# Side-chain replacements in an antibody Fv against a nuclear transport factor 2 family protein

An arginine at the very end of the target sequence is the most distinctive residue of this site, lying between the antibody's heavy (VH) and light (VL) variable domains. The target is a bacterial protein of the nuclear transport factor 2 family. All structures and binding outcomes here are computed, so experiments might show something different.

Target: MPIDPLATWHQLLETRNVAGLDALLAPEAVFHSPVVHTPQVGRPVTKMYLAAAFAVFGNESFRYVRELRGPRDAVLEFELEIEGISVNGVDMIKWNDAGQITEFKVMLRPLKAVNLIHQKMGAMLQAGR

Starting design: VH: QVQLVQSGAEVKKPGASVKVSCKASGYTSDNYIDEWVRQAPRQGLEWMGEILIALDSIRLNQKFKDRVTMTRDTSTSTVYMELSSLRSEDTAVYYCARLDLGTYPNYWGQGTLVTVSS VL: DIVMTQTPLSLSVTPGQPASISCRSSQSVLRSDGINALYWYLHKPGQPPQLLIYEASNRASGVPDRFSGSGSGTDFTLKISRVEAEDVGVYYCMQSIEVPNTFGGGTKVEIK

A model of the two together, with the target as the first chain:
Amino acid sequence: MPIDPLATWHQLLETRNVAGLDALLAPEAVFHSPVVHTPQVGRPVTKMYLAAAFAVFGNESFRYVRELRGPRDAVLEFELEIEGISVNGVDMIKWNDAGQITEFKVMLRPLKAVNLIHQKMGAMLQAGR
Amino acid sequence: QVQLVQSGAEVKKPGASVKVSCKASGYTSDNYIDEWVRQAPRQGLEWMGEILIALDSIRLNQKFKDRVTMTRDTSTSTVYMELSSLRSEDTAVYYCARLDLGTYPNYWGQGTLVTVSS
Amino acid sequence: DIVMTQTPLSLSVTPGQPASISCRSSQSVLRSDGINALYWYLHKPGQPPQLLIYEASNRASGVPDRFSGSGSGTDFTLKISRVEAEDVGVYYCMQSIEVPNTFGGGTKVEIK
Repeated sequence: MPIDPLATWHQLLETRNVAGLDALLAPEAVFHSPVVHTPQVGRPVTKMYLAAAFAVFGNESFRYVRELRGPRDAVLEFELEIEGISVNGVDMIKWNDAGQITEFKVMLRPLKAVNLIHQKMGAMLQAGR
Repeated sequence: QVQLVQSGAEVKKPGASVKVSCKASGYTSDNYIDEWVRQAPRQGLEWMGEILIALDSIRLNQKFKDRVTMTRDTSTSTVYMELSSLRSEDTAVYYCARLDLGTYPNYWGQGTLVTVSS
Repeated sequence: DIVMTQTPLSLSVTPGQPASISCRSSQSVLRSDGINALYWYLHKPGQPPQLLIYEASNRASGVPDRFSGSGSGTDFTLKISRVEAEDVGVYYCMQSIEVPNTFGGGTKVEIK
């Protein structure tokens, strides 16, 4: 039975296990930012963005509130609060037959949340480059 | 092959401004940080600031406060560093550098000597 | 600002012999995800600086395996297992955990 990539994703996020992302992400993984148009192609850069997301989204208010799952993709809706700003978004995830993630796309609302996350992701990525 | 080519040496008087260009060629990713580093005579390296291109996110060394500005022109693949209100201690070789974040190859321009003298 | 202290300030090495350079930061450069934001550069005479080691221990593309980095938190070491003539120059550590990014004072390596 193939390893369930969503179960793995939930475990890594819950434990903030950045190293575990190497096994979860396919070599061809692509990250789609909620802020900029251009996709980030490859496992190393996708891992970098997801690691930064662990830090930015990682607080006690974070929860997944809806999950829609297909054979090789899912949409996971989440909610959290950062600095008094309500953040609502979706993680749109695809995976291959080996159970490795090939696409991770994040969308966010409202505009205040998009702007806040843009600022915090930039600070995180540039601080630990 | 990736190359960063900087504008030529400049001689400036105190109080003037200088704008150094750094043109990139042979690079197709946008997953990088461009940064500016300088070296004054007989001194070590000093970081001036950087831009994360994918997010258009700029961070500057507050030592320079409002004297340093980083800009870019995507149509010409050129980044700029402007340093205003020049002082004699700003005499240095100014380097642009590009760090690819996914695989960490690091590219440097040839350096631009800026001399500030009265 | 985080102060990066390098020792020694200079090193004179017989070709083929090892060299070791220490870098100590005034604050931890360990990121919350376990990555050390610590980099080593070589500035050869007449050339721009070049990256040798990223994230404390990983060699940059094209860097020979005689270069190795180690350490965590506040104490870091760059080792050259066998110094060659092309290794002459000034070595710098640099931290990127906190703005402004700061370099160490440099370690000049020469061949005797």

Numbering is sequential along each chain rather than by an antibody scheme. Binder residues carry VH or VL; unprefixed residues belong to the target.

In the starting model, R129 forms salt bridges with VH E35 and VH E50, while VH Y104 and VL Y39 hydrogen-bond to its backbone. CDR-H2 meets the helix bearing H118, M121, L125 and Q126. On another helix, V45 touches VH N31 and M48 touches VH L101.

## Trial 1: VH N31->W

The VH N31->W variant is predicted to leave this binder less able to bind the target. The asparagine in CDR-H1 rests against V45, whereas tryptophan yields no reliable pose. The indole may be too bulky for this spot, and the starting design remains the running best.

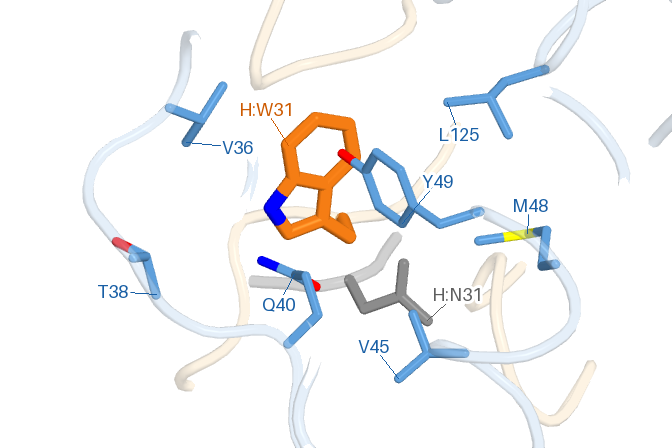
VH N31->W near T38, Q40, V45 and Y49, with the old side chain gray, the new one orange and target residues blue. Dashes in these pictures mark polar contacts in a single prediction; some don't hold up in repeat predictions, and the text doesn't count them.

## Trial 2: VH G102->P

The VH G102->P mutant is expected to bind more avidly than the running best. Glycine in CDR-H3 only grazes P44, but proline lies against P44, V45 and M48. VH N31 gains hydrogen bonds to Q40 and Y49, although R129 loses its salt bridge to VH E50 and its hydrogen bond to VL Y39. The ring probably suits this nonpolar patch and may also stiffen the loop. The replacement is carried forward.

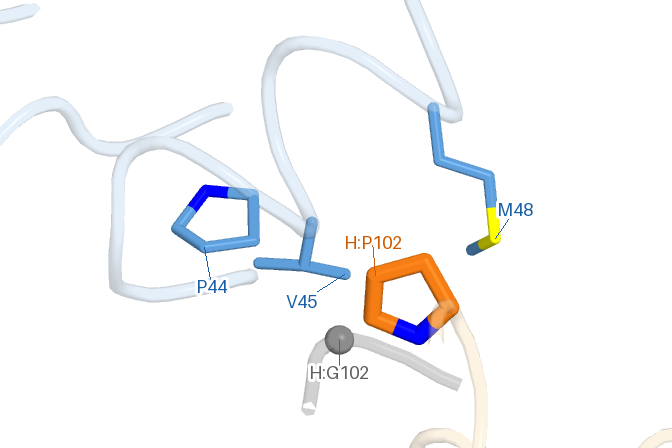
VH G102->P with P44, V45 and M48.

## Trial 3: VL S96->R

Set against the running best, the VL S96->R variant binds far more weakly in the prediction. This CDR-L3 serine touches G128 and R129 and shares a backbone-to-backbone hydrogen bond with G128. With arginine, the complex cannot be placed confidently. A long cation may both crowd and repel R129, and serine stays.

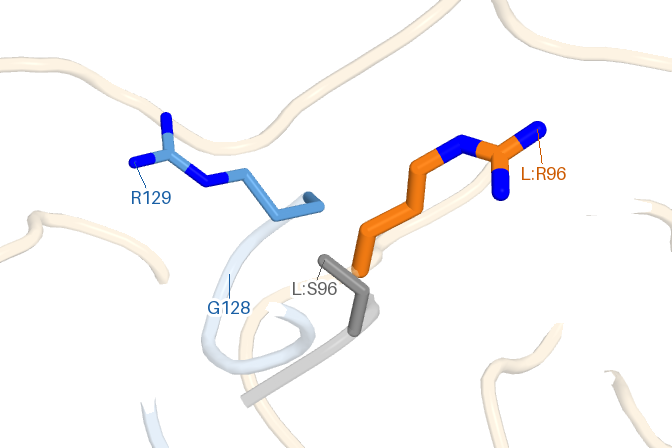
VL S96->R with G128 and R129.

## Trial 4: VL S96->G

For VL S96->G, computed affinity is lower than that of the running best. Glycine merely brushes A127 and R129, giving up serine's packing and its bond to G128. R129 regains its links to VH E50 and VL Y39, apparently without making up the loss. A small side chain seems useful for filling space or steadying the backbone, and serine is retained.

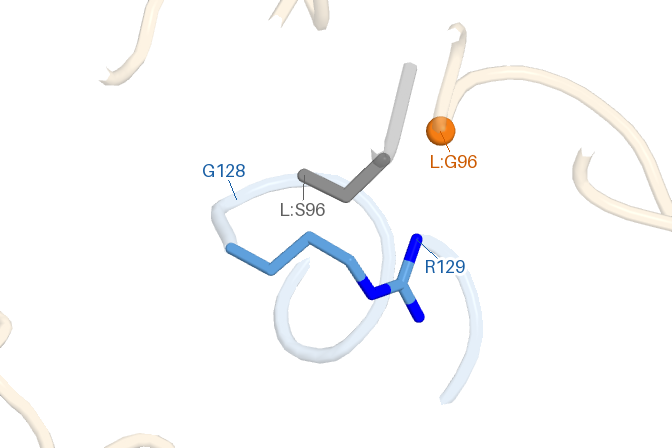
VL S96->G with G128 and R129.

## Trial 5: VH P102->S

Taken on its own, VH P102->S appears to disfavor modelled binding. Contact with P44, V45 and M48 disappears, as do the hydrogen bonds from VH N31 to Q40 and Y49, though VL Y39 recovers its bond to R129. Like glycine, serine lacks the rigid, nonpolar ring that probably seats this helix. Proline stays.

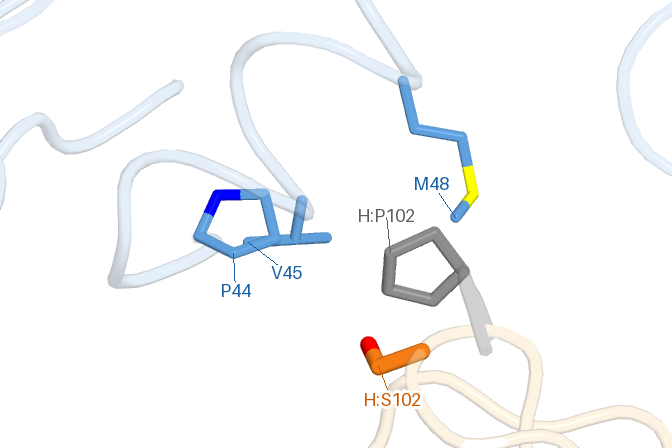
VH P102->S with P44, V45 and M48.

## Trial 6: VH L101->D

The VH L101->D variant is predicted to be less capable of binding the target. Leucine in CDR-H3 leans on M48, which aspartate scarcely reaches. VH P102 also loses M48, and VH N31 loses its bond to Q40. A short, charged side chain is probably a poor partner for methionine, and leucine is kept.

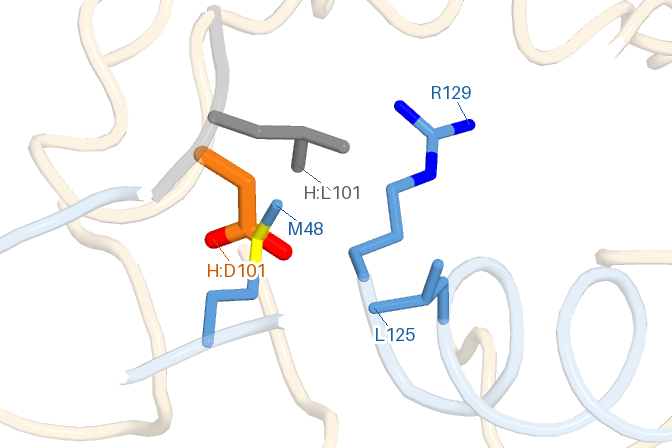
VH L101->D with M48, L125 and R129.

## Trial 7: VH R59->W

The VH R59->W mutant is expected to bind far less avidly than the running best. The CDR-H2 arginine lies along Q126 and hydrogen-bonds to its backbone. Tryptophan gives no trustworthy pose, so a poor fit of its rigid ring is only a conjecture. Arginine remains.

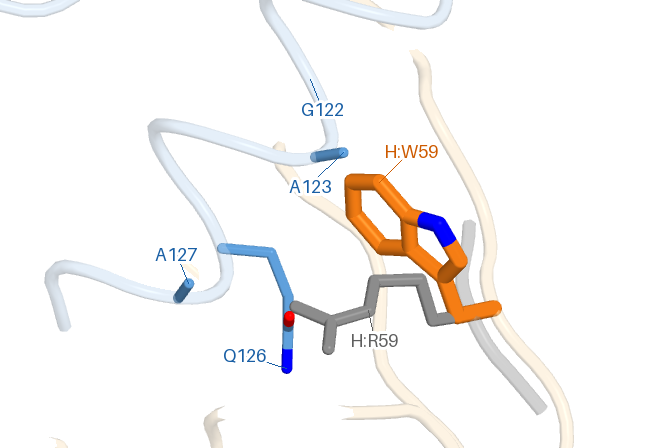
VH R59->W with G122, A123, Q126 and A127.

## Trial 8: VL S96->Q

Compared with the running best, the VL S96->Q variant has much weaker predicted binding. Serine's close fit against G128 and R129 gives way to an uncertain pose. Since glutamine is neutral, excess size could explain both this result and that of arginine without invoking charge. Serine is again retained.

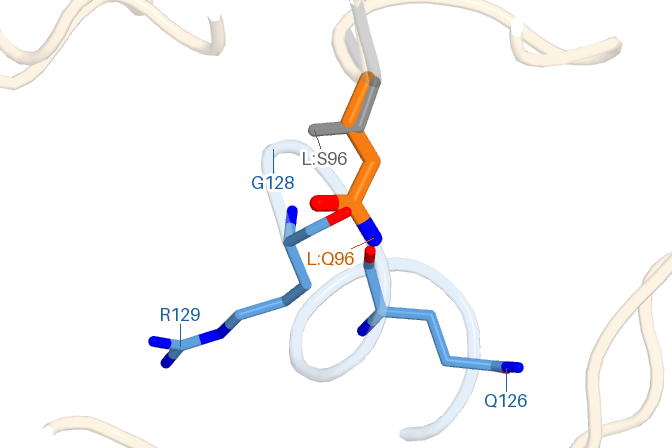
VL S96->Q laid onto the earlier design's pose, with Q126, G128 and R129.

## Trial 9: VH R59->K

For VH R59->K, computed affinity is far lower than that of the running best. Arginine contacts Q126 and bonds to its backbone, whereas the lysine variant has no dependable pose to explain the drop. Positive charge alone is apparently insufficient here, and the replacement is dropped.

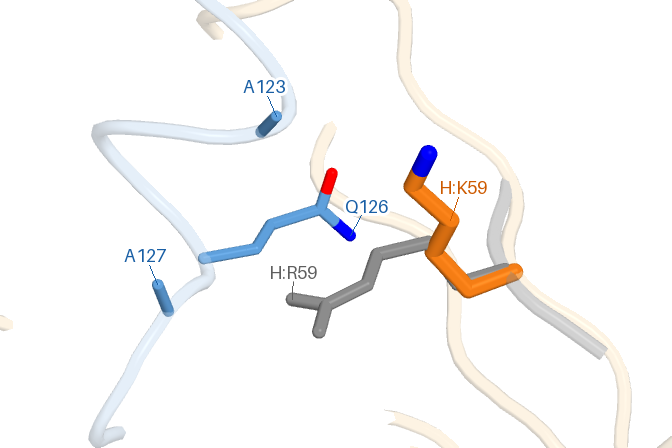
VH R59->K laid onto the earlier design's pose, with A123, Q126 and A127.

## Trial 10: VH Y104->H

By itself, VH Y104->H appears to favor modelled binding. In the running best, this CDR-H3 tyrosine only skims G128 and R129. Histidine sits against R129 and hydrogen-bonds to its backbone. The VH E50 salt bridge returns, VL R31 bonds to the A127 backbone and VH N31 packs against Y49, while VH I33 loses contact with Q126. The smaller polar ring may let the target's tail settle more snugly. Histidine is carried forward.

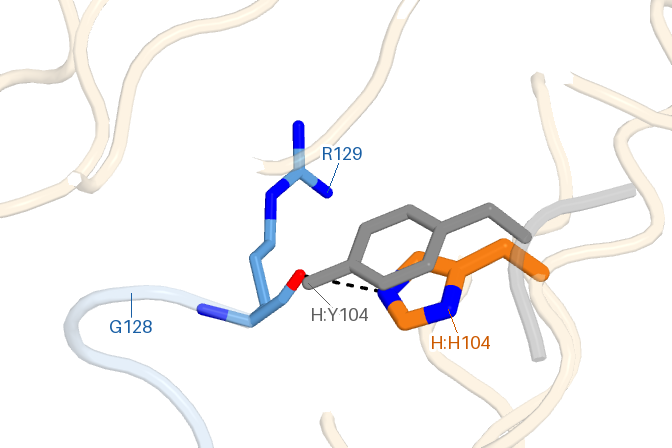
VH Y104->H with G128 and R129.

## Trial 11: VH D34->L

The VH D34->L variant is predicted to leave this binder better able to bind the target. Neither residue at this CDR-H1 position makes lasting target contact. Elsewhere, VL R31 gains packing against G128 and VH N31 loses it against Y49, which hardly explains the result. Leucine might support the domain's interior between VH I33 and VH E35, both partners of R129. It joins the running best.

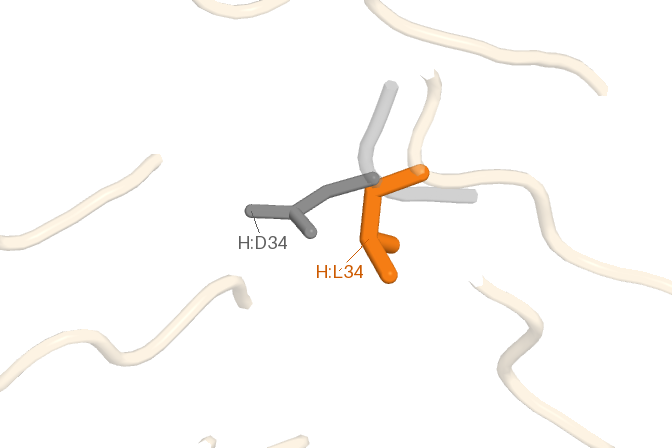
VH D34->L, with no target residue close enough to be drawn.

## Trial 12: VL I35->K

The VL I35->K mutant is expected to bind much as the running best does. Isoleucine in CDR-L1 makes only glancing contact with G128, and lysine makes none that persists. VL R31 loses its bond to A127 at no evident cost. The position seems peripheral, and isoleucine stays.

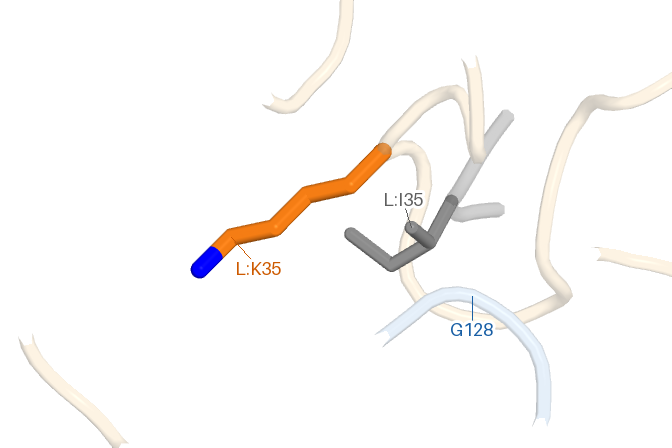
VL I35->K with G128.

## Trial 13: VH L99->D

Relative to the running best, the VH L99->D variant binds more weakly in the prediction. Leucine in CDR-H3 flanks R129, and aspartate forms a salt bridge with it instead. However, the hydrogen bonds from VH H104 to R129 and from VL R31 to A127 vanish, along with VL S96 packing against R129. With VH E35 and VH E50 already pairing that arginine, another acid may add too little to repay its burial and the lost contacts. Leucine is kept.

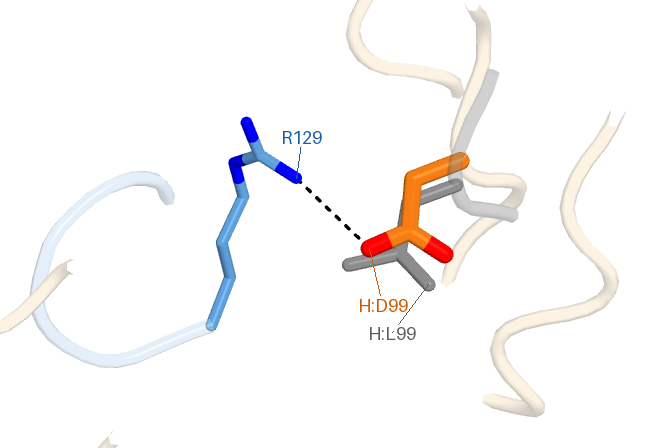
VH L99->D with R129.

## Trial 14: VH R59->G

For VH R59->G, computed affinity is similar to that of the running best, which stays unchanged. By now arginine rests on Q126 without the backbone hydrogen bond, and glycine hardly touches it. VH L55 gains contacts with V36, Y49 and L125, possibly compensating. Arginine thus seems dispensable in this design. Tryptophan and lysine may introduce problems of their own, or the earlier design may depend more on this position.

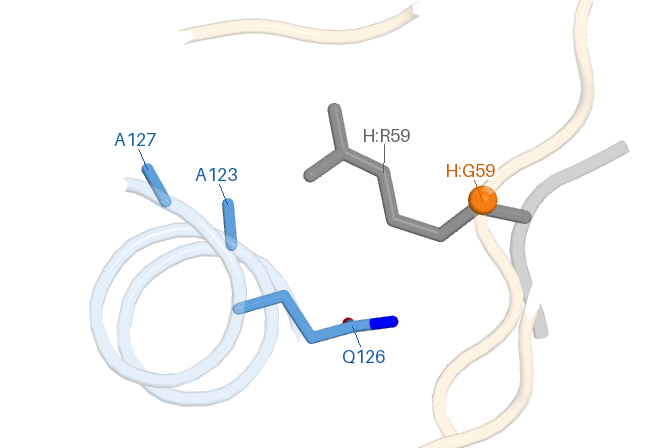
VH R59->G with A123, Q126 and A127.

## VH D34->L + VH G102->P + VH Y104->H

The overall best design combines these three replacements. Its modelled interface is confident, and its predicted binding is far better than that of the start.

Final design: VH: QVQLVQSGAEVKKPGASVKVSCKASGYTSDNYILEWVRQAPRQGLEWMGEILIALDSIRLNQKFKDRVTMTRDTSTSTVYMELSSLRSEDTAVYYCARLDLPTHPNYWGQGTLVTVSS VL: DIVMTQTPLSLSVTPGQPASISCRSSQSVLRSDGINALYWYLHKPGQPPQLLIYEASNRASGVPDRFSGSGSGTDFTLKISRVEAEDVGVYYCMQSIEVPNTFGGGTKVEIK

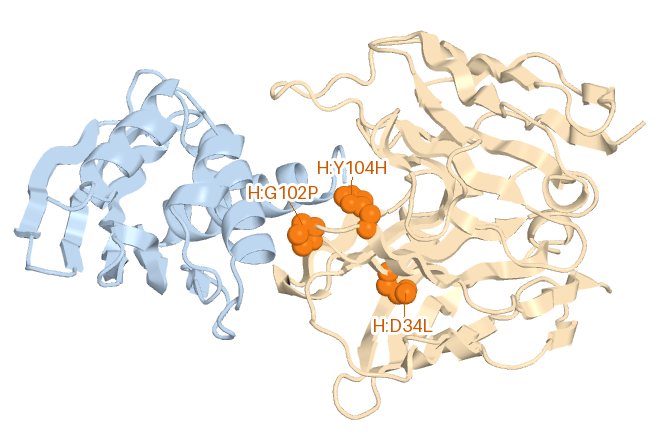
The final complex, with the target pale blue, the binder pale orange and the side chains that differ from the start as orange spheres.

## What the target wants from a binder

The predictions favor a close enclosure of R129, with acids at VH E35 and VH E50, nonpolar packing from VH I33 and VH L99, and hydrogen bonds to its backbone from VH H104 and VL Y39. Alongside, VL S96 fares better than glycine or longer side chains. CDR-H2 holds the adjoining helix through nonpolar VH L52 and VH L55 and polar VH S57, although no trial varies them.

At P44, V45 and M48, the predictions favor hydrophobic VH L101 and VH P102, with the compact VH N31 bonding to Q40 and Y49. Away from the contact surface, they prefer VH L34 to aspartate.

The replacements to avoid on this evidence are tryptophan at VH 31, tryptophan or lysine at VH 59, glycine or serine at VH 102, arginine, glutamine or glycine at VL 96, and aspartate at VH 101 or VH 99, even though the latter adds a salt bridge.